User: How does a minibinder grip a site where exposed phenylalanines and prolines, which favor oily partners, sit among charged side chains that favor water? The target is a DUF2218 domain-containing protein from Sedimenticola thiotaurini.

Target: MMTVTHIATGTGDIYLKKLCHYFARQVPATYSGTKARIEFPFAPCYIDIDQRQMKISIETDNQDALTEAENRLTEQLARLTQQDASTIRWVRSEPL

Starting binder: SPKLRMSENMSLDEMRETLEYIRNNPEIDKEELRKVFRKYRKVVEKFPGSELIAFAFKLLEKNVDDLEKAEKLLEFAIRWLEKAKKFNQ

Backbone model:
């Protein structure tokens, strides 16, 4: 199972770094260039940015872990972007 | 089992012993392991900023048959506790 959100932003490089620094207090979180990885113990999280958006994806076979990772990232994204958490939408995809 | 007993004043050495035990015992008693994960979760919860690690232990309590994830989480928790307790407070 995978879930993805896209955040429209021209400052994705700043958000990528701030997200990594925040989560690095608890879990391995590294970034290089336009890519980052946050290693939640229960689900890997990947961040990819370009000039127009930041894509965040989470992959796991456990629905509770997927929900927890979505919630944790949404809380931080809402804080960083100064937007209501309800504006951050996750799209889940199933294997074929 | 005496190998999986944890004291009320859990030490990092006891956590490292548990990690070694899991690595070397693929037929570990699942209910005993669940009790160990529950104990670790309660210890970790005492430290601020522990929410992700505590949640991971909660998942392992529910699904104790994933020994690879258990090993990785324990190793991670040991390093986290080393920093959080300061063990230099």
């Amino acid at each position: 199972m995978m879930t993805v959100t896209h955040i429209a932003t021209g400052t994705g490089d700043i958000y990528l770094k701030k997200l990594c620094h925040y989560f690095a207090r608890q879990v391995p979180a590294t970034y290089s260039g336009t890519k980052a990885r946050i290693e939640f113990p229960f689900a890997p999280c990947y961040i990819d940015i370009d000039q127009r958006q930041m894509k965040i994806s989470i992959e796991t076979d456990n629905q509770d872990a997927l929900t927890e990772a979505e919630n944790r990232l949404t809380e931080q994204l809402a804080r960083l972007t100064q937007q209501d958490a309800s504006t951050i939408r996750w799209v889940r995809s199933e294997p074929l | 089992s005496p190998k999986l007993r944890m004291s009320e004043n859990m030490s990092l050495d006891e956590m490292r012993e548990t990690l070694e035990y899991i690595r070397n015992n693929p037929e570990i008693d699942k209910e005993e392991l669940r009790k160990v994960f529950r104990k670790y979760r309660k210890v970790v919860e005492k430290f601020p900023g522990s929410e992700l690690i505590a949640f991971a232990f909660k998942l392992l309590e529910k699904n104790v048959d994933d020994l690879e994830k258990a090993e990785k989480l324990l190793e991670f928790a040991i390093r986290w506790l080393e920093k959080a307790k300061k063990f230099n407070q």

Expert: It begins with its third and fourth helices. Binder Leu52, Phe55, Ala56, Leu59 and Phe76 cover a patch around target Phe40, Pro41 and Phe42, while binder Lys62 and Lys69 form salt bridges with target Asp64 and Asp61. Every structure and outcome here is computed, not measured. Each design is compared with the incumbent, the best so far.

User: What does p.Glu51Tyr/p.Phe55Lys/p.Leu59Arg do?

Expert: On helix 3, Glu51 grazes target Gln26 and Arg72, while Phe55 and Leu59 rest against target Phe42 and Ala65. Predicted affinity falls sharply, and no reliable binding arrangement emerges. Two positive charges probably suit this oily surface poorly, though the substitutions are not separated.

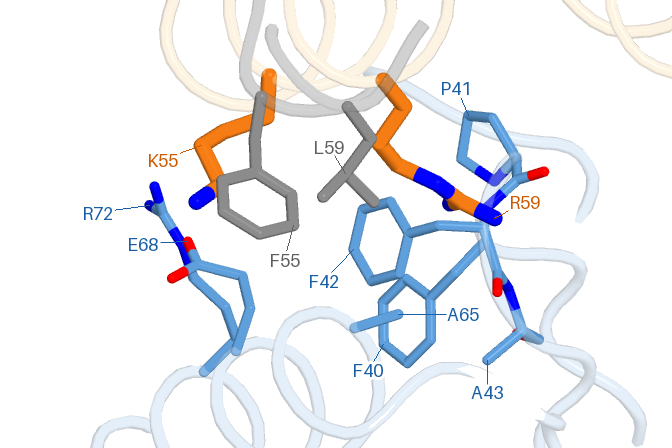
Substitutions p.Phe55Lys/p.Leu59Arg overlaid on the earlier pose near target Phe42 and Ala65, with old side chains gray, new ones orange and target residues blue. Each close-up shows one of several predicted models, with close polar atoms joined by dashes; the text goes by what most predictions agree on, which may be fewer bonds.

User: And p.Ala70Tyr?

Expert: Ala70, on helix 4, has no lasting target contact. This design comes out ahead in the prediction and becomes the incumbent. Tyr70 only brushes target Asn62, but the binder shifts, and Leu52 loses its backbone hydrogen bond to target Gln26. So light a new contact hardly explains the gain.

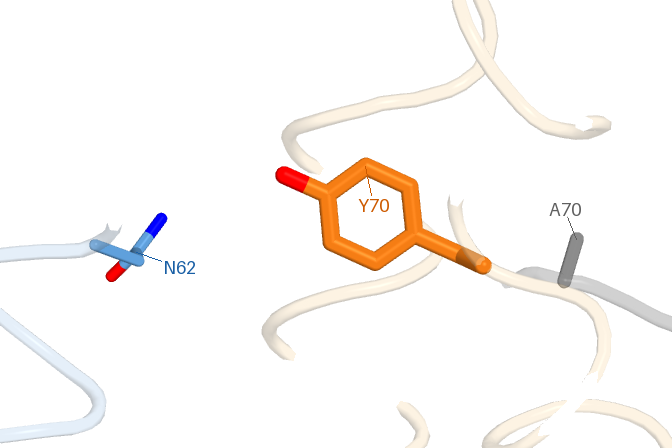
Substitution p.Ala70Tyr beside target Asn62, with the old binder overlaid on the new pose.

User: What about p.Asp29Ser/p.Leu52Asp?

Expert: Loop residue Asp29 has no steady target partner, whereas Leu52 nestles against target Gln26, Phe40, Phe42 and Arg72. The design scores far below the incumbent and cannot be placed with confidence. Putting a charge beside aromatic rings may be costly in this setting.

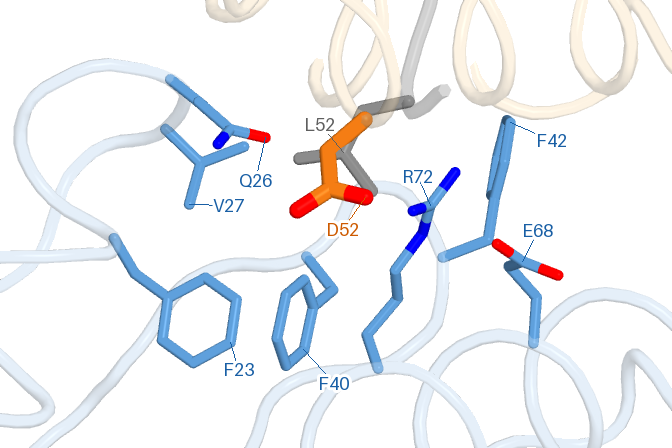
Substitution p.Leu52Asp among target Phe23, Phe40, Phe42 and Arg72.

User: How does p.Leu52Asp/p.Ala77Phe fare?

Expert: Leu52 has those same partners, and Ala77 on helix 4 has none. The design is predicted to bind far more weakly, with no dependable structure to show why.

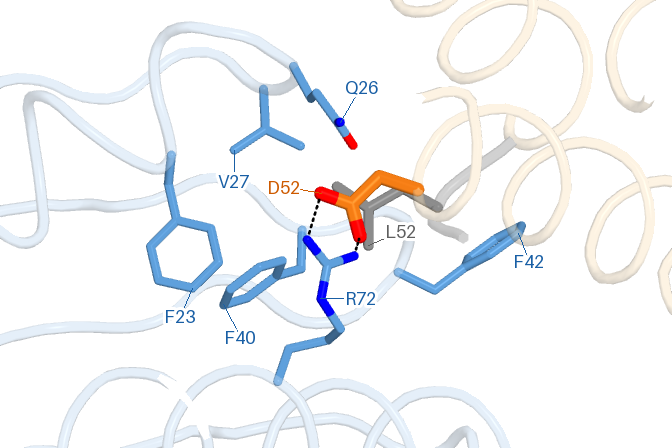
Substitution p.Leu52Asp near target Val27, Phe40 and Phe42.

User: And p.Arg23Lys/p.Leu52Asp/p.Ala77Phe?

Expert: Arg23 lies on helix 1, and of these three only Leu52 steadily touches the target. Predicted affinity again drops steeply, leaving the placement uncertain. Exchanging one positive residue for another outside the interface apparently does little for this pair.

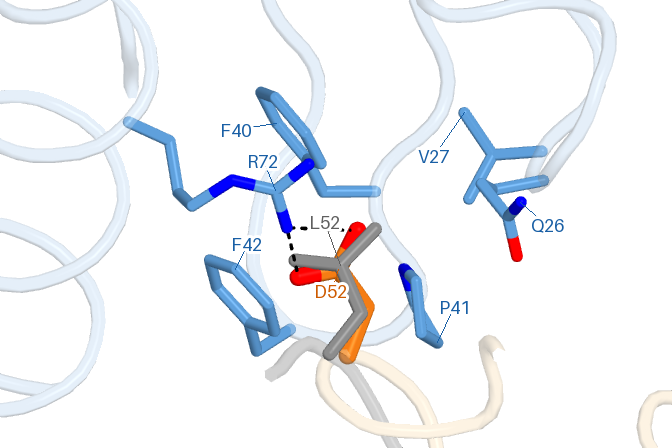
Substitution p.Leu52Asp beside target Phe40, Pro41 and Phe42.

User: What happens with p.Glu71Arg/p.Glu82Lys?

Expert: Neither helix 4 glutamate holds a target contact. The design scores above the incumbent, so both substitutions carry forward with Tyr70. The new side chains also lack steady partners, but binder Lys69 regains its salt bridge with target Asp61. A more positive binder may complement the site's acidic residues, though neither substitution can be credited alone.

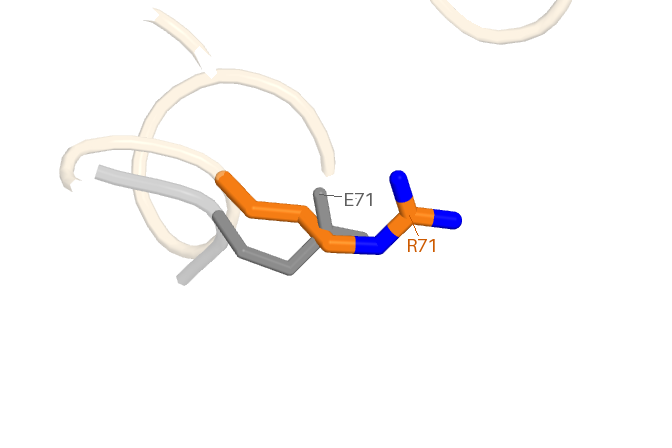
Substitution p.Glu71Arg, with no target residue near enough to draw.

User: What does p.Leu52Asp do by itself?

Expert: Leu52 still meets target Gln26, Phe40, Phe42 and Arg72. The design comes out far behind in the prediction, without a trustworthy pose. Aspartate alone therefore causes the loss in this background, plausibly because nothing repays the cost of stripping water from its charge.

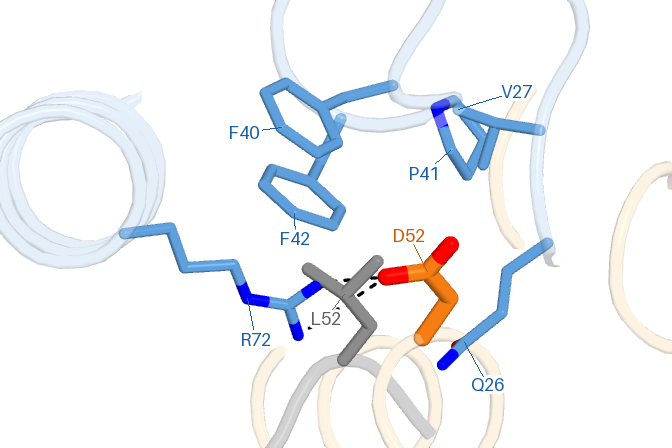
Substitution p.Leu52Asp near target Gln26, Phe40, Phe42 and Arg72.

User: And p.Phe55Tyr/p.Tyr70Trp/p.Phe76Leu?

Expert: Phe55 lies against target Phe42, Asp64, Ala65 and Glu68, Tyr70 grazes target Asn62, and Phe76 covers target Val27 and Pro41. Predicted affinity falls a long way. Tyr55 hydrogen-bonds to the backbone of target Asp64 but leaves Ala65, Trp70 finds no steady partner, and Leu76 keeps only target Pro41. Lost packing may outweigh the new hydrogen bonding.

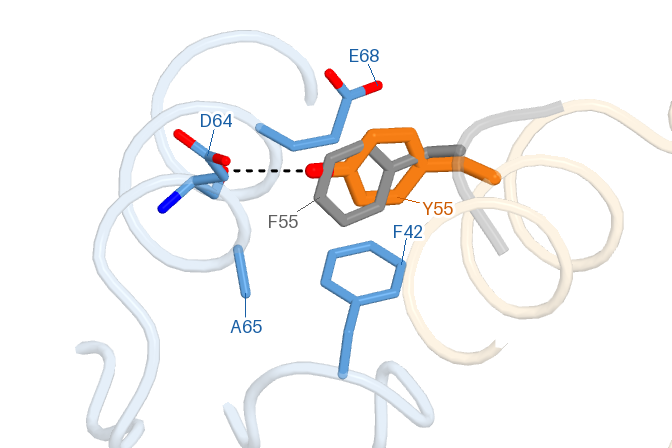
Substitution p.Phe55Tyr among target Phe42, Asp64, Ala65 and Glu68.

User: How about p.Leu59Ser/p.Lys69Arg?

Expert: Leu59 lightly touches target Phe42, Asn62 and Ala65, and Lys69 pairs with target Asp61. The design is predicted to bind much more weakly. Ser59 loses contact, Arg69 merely skims target Asp61, and binder Leu73 leaves target Phe42. Thinner nonpolar cover, the missing salt bridge or both could be responsible.

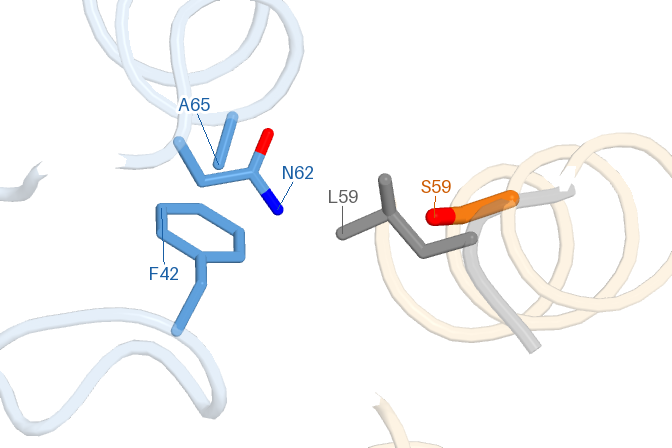
Substitution p.Leu59Ser near target Phe42, Asn62 and Ala65.

User: And p.Glu51Gln/p.Phe55Met?

Expert: Glu51 leans on target Arg72, near the like charge of target Glu75, while Phe55 occupies its spot beside target Phe42. This design scores well below the incumbent. Gln51 removes the repulsion, but Met55 retains only target Phe42 and Glu68, and binder Leu52 loses target Arg72. A flexible chain may fill this space less well than a flat ring.

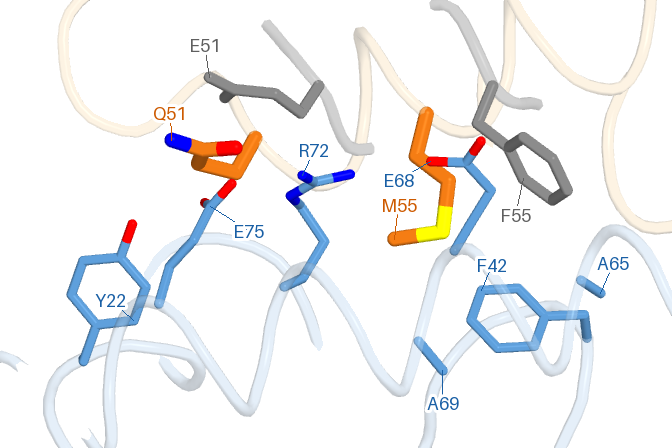
Substitutions p.Glu51Gln/p.Phe55Met near target Phe42, Glu68, Arg72 and Glu75.

User: What about p.Arg16Met/p.Leu52Asp/p.Ala77Phe?

Expert: Arg16 on helix 1 and Ala77 lack steady target contacts, while Leu52 sits against target Gln26, Phe40, Phe42 and Arg72. The design is predicted to bind more tightly, and all three substitutions enter the incumbent. The binder shifts: Asp52 forms a salt bridge with target Arg72 and contacts Val27, Phe40, Pro41 and Phe42, despite the nearby negative Glu68. Phe77 and Ala56 meet target Pro41, and Leu59 settles onto target Phe42 and Ala65.

The salt bridge and added packing plausibly compensate for burying aspartate. Yet p.Leu52Asp/p.Ala77Phe fares badly without Met16, Arg71 and Lys82, so the benefit depends on context in a way the contacts leave unexplained.

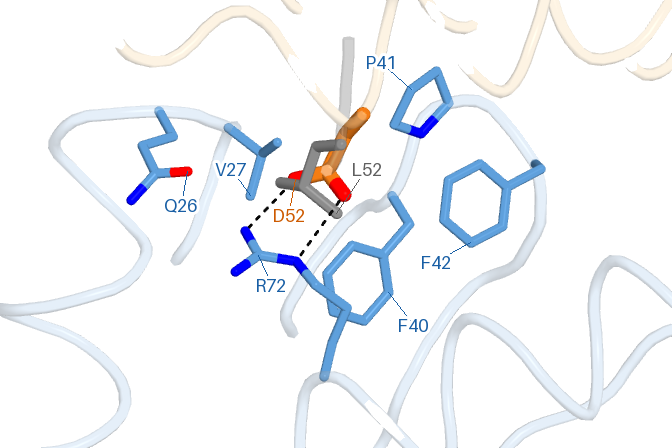
Substitution p.Leu52Asp among target Val27, Phe40, Pro41, Phe42 and Arg72.

User: What does p.Asp52Glu/p.Phe55Asp do?

Expert: Asp52 pairs with target Arg72, and Phe55 now contacts target Phe42, Asp64 and Glu68. Predicted affinity falls heavily, and no convincing complex forms. Asp55 would remove the ring and put negative charge near two target acids, a likely penalty.

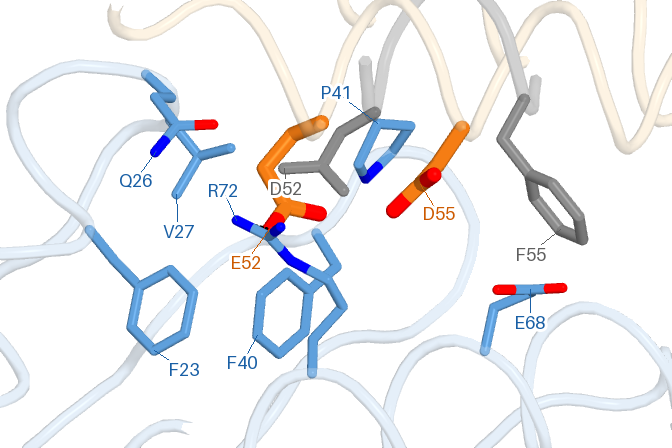
Substitutions p.Asp52Glu/p.Phe55Asp near target Phe40, Glu68 and Arg72.

User: And p.Lys39Phe/p.Phe76Arg?

Expert: Lys39 on helix 2 has no regular target partner, while Phe76 spans target Pro41 through Pro44. The design comes out about level in the prediction, so the incumbent stays. Phe39 makes no steady contact, but Arg76 keeps target Phe42 and forms a salt bridge with target Asp61, perhaps offsetting the lost packing.

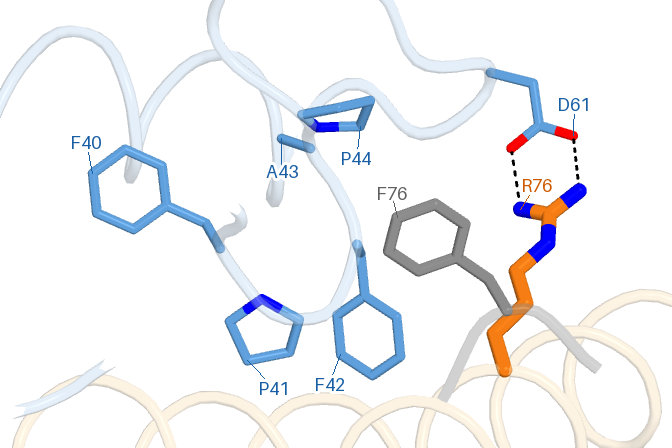
Substitution p.Phe76Arg beside target Pro41, Phe42, Pro44 and Asp61.

User: How does p.Phe55Lys/p.Leu59Phe fare?

Expert: Both original residues cover target Phe42, with Leu59 also on target Ala65. The design lands far behind in the prediction. Lys55 forms a salt bridge with target Glu68 but abandons Phe42, while Phe59 touches target Phe42, Asp64 and Ala65. An ion pair and a relocated ring apparently cannot replace the original arrangement.

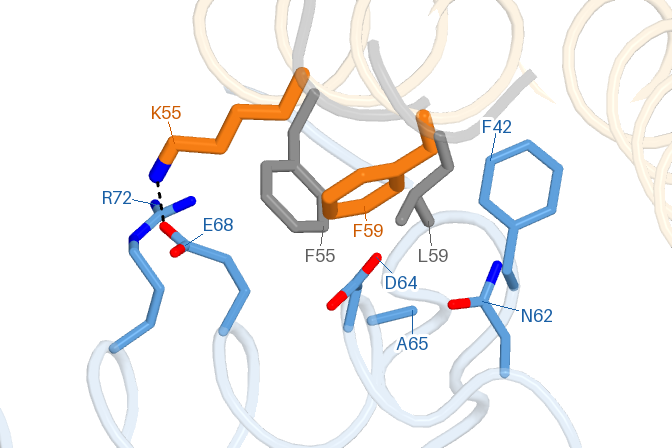
Substitutions p.Phe55Lys/p.Leu59Phe near target Phe42, Asp64, Ala65 and Glu68.

User: And p.Phe77Tyr?

Expert: Phe77 rests on target Pro41. This design scores below the incumbent. Tyr77 keeps that contact, and binder Ala84 gains target Pro28, so the contacts do not explain the decline. The added hydroxyl may lose water without finding a partner.

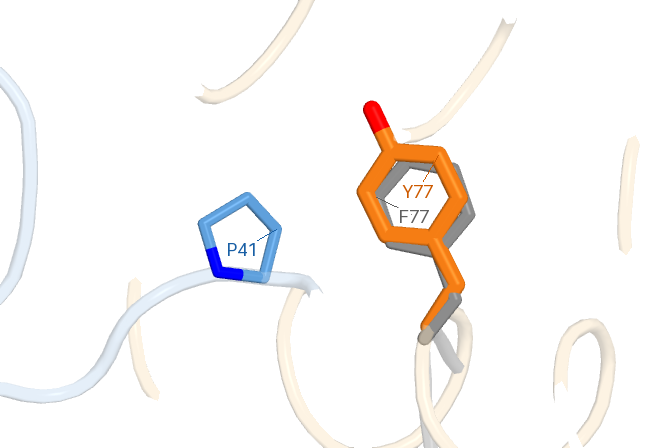
Substitution p.Phe77Tyr beside target Pro41.

User: What happens with p.Phe76Val/p.Trp80Ile/p.Lys83Asn?

Expert: Along helix 4, Phe76 covers target Pro41 through Pro44, and Trp80 spans target Val27, Pro28, Glu39, Phe40 and Pro41. Target Glu39 also accepts a backbone hydrogen bond from Trp80 and pairs with binder Lys83. Predicted binding is far weaker, with no credible placement. The shorter side chains probably cannot sustain this network.

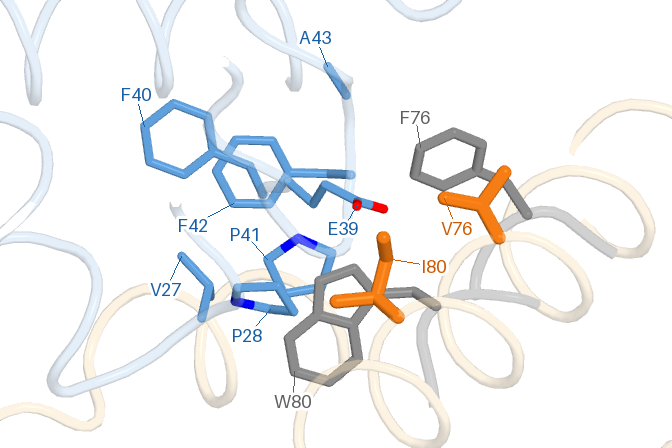
Substitutions p.Phe76Val/p.Trp80Ile near target Val27, Pro28, Glu39 and Pro41.

User: And p.Asp52Glu/p.Ala56Met/p.Phe87Leu?

Expert: Asp52 pairs with target Arg72, Ala56 touches target Pro41, and Phe87 on helix 4 covers target Pro28 and Ala29. The design scores far below the incumbent. Glu52 preserves the salt bridge and Met56 adds target Phe42, but Leu87 loses target Ala29. Crowding at the center or reduced cover at the edge might explain it.

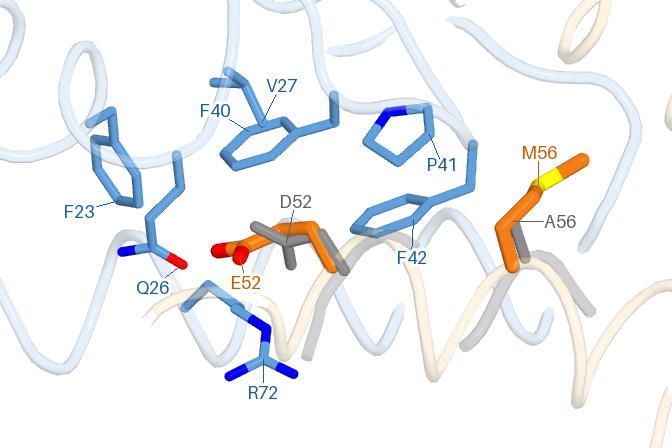
Substitutions p.Asp52Glu/p.Ala56Met among target Phe40, Pro41, Phe42 and Arg72.

User: What about p.Phe55Trp?

Expert: Phe55 contacts target Phe42, Asp64 and Glu68. Predicted affinity falls sharply. Trp55 keeps these and adds target Ala65, but binder Asp52 loses target Phe40 and Phe42. The larger ring seems to disturb its neighbor's fit.

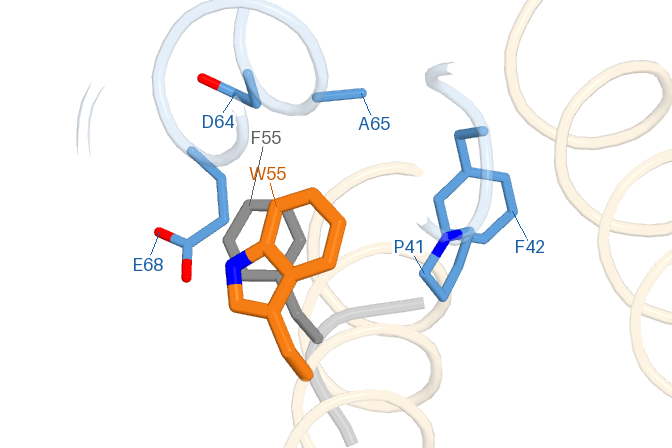
Substitution p.Phe55Trp beside target Phe42, Asp64, Ala65 and Glu68.

User: And p.Trp80Gly?

Expert: Trp80 stretches between target Pro28 and Pro41 and hydrogen-bonds to the backbone of target Glu39. The design is predicted to bind much more weakly. Gly80 holds no contact, and binder Phe87 loses target Ala29. Losing the broad ring and its hydrogen bond is the likely cause, and glycine may also loosen the helix.

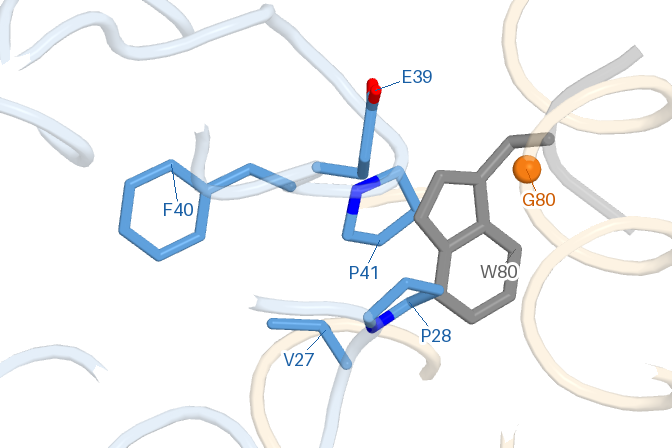
Substitution p.Trp80Gly near target Val27, Pro28, Glu39, Phe40 and Pro41.

User: Which design is best overall?

Expert: The one carrying p.Arg16Met/p.Leu52Asp/p.Ala70Tyr/p.Glu71Arg/p.Ala77Phe/p.Glu82Lys comes out far ahead of the start in the prediction, with a confidently modelled interface.

Its sequence: SPKLRMSENMSLDEMMETLEYIRNNPEIDKEELRKVFRKYRKVVEKFPGSEDIAFAFKLLEKNVDDLEKYRKLLEFFIRWLKKAKKFNQ

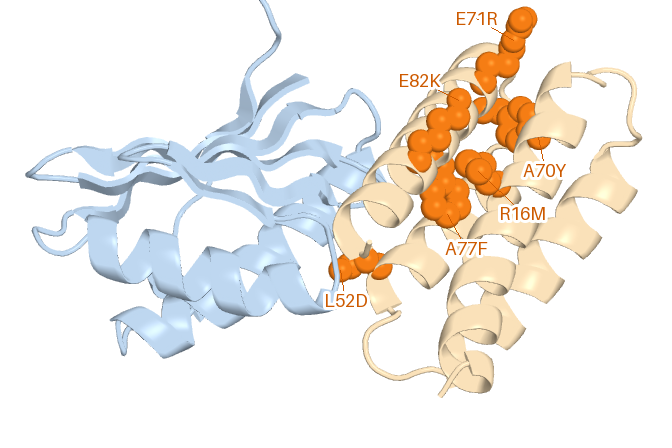
The whole final complex, with the target pale blue, the binder pale orange and side chains differing from the start as orange spheres.

User: What does this target want from a binder?

Expert: The predictions favor closely fitted nonpolar cover over target Pro28, Pro41 and Phe42. Single substitutions support binder Trp80 over glycine, Phe55 over tryptophan and Phe77 over tyrosine. Small Ala56 and nonpolar Leu59, Phe76 and Phe87 complete the cover, on less direct evidence, and position 76 appears to tolerate arginine that reaches target Asp61.

Around that patch they favor complementary charges, with binder Lys62, Lys72 and Lys83 facing target Asp64, Asp61 and Glu39. Binder position 52 suits leucine in the earlier poses, while aspartate paired with target Arg72 is favored only in the shifted pose, alongside the other retained substitutions.

They argue against introducing that aspartate alone, stripping the large rings from helix 4, or replacing Phe55, since every design that replaces it falls far behind, even when it gains a hydrogen bond or salt bridge.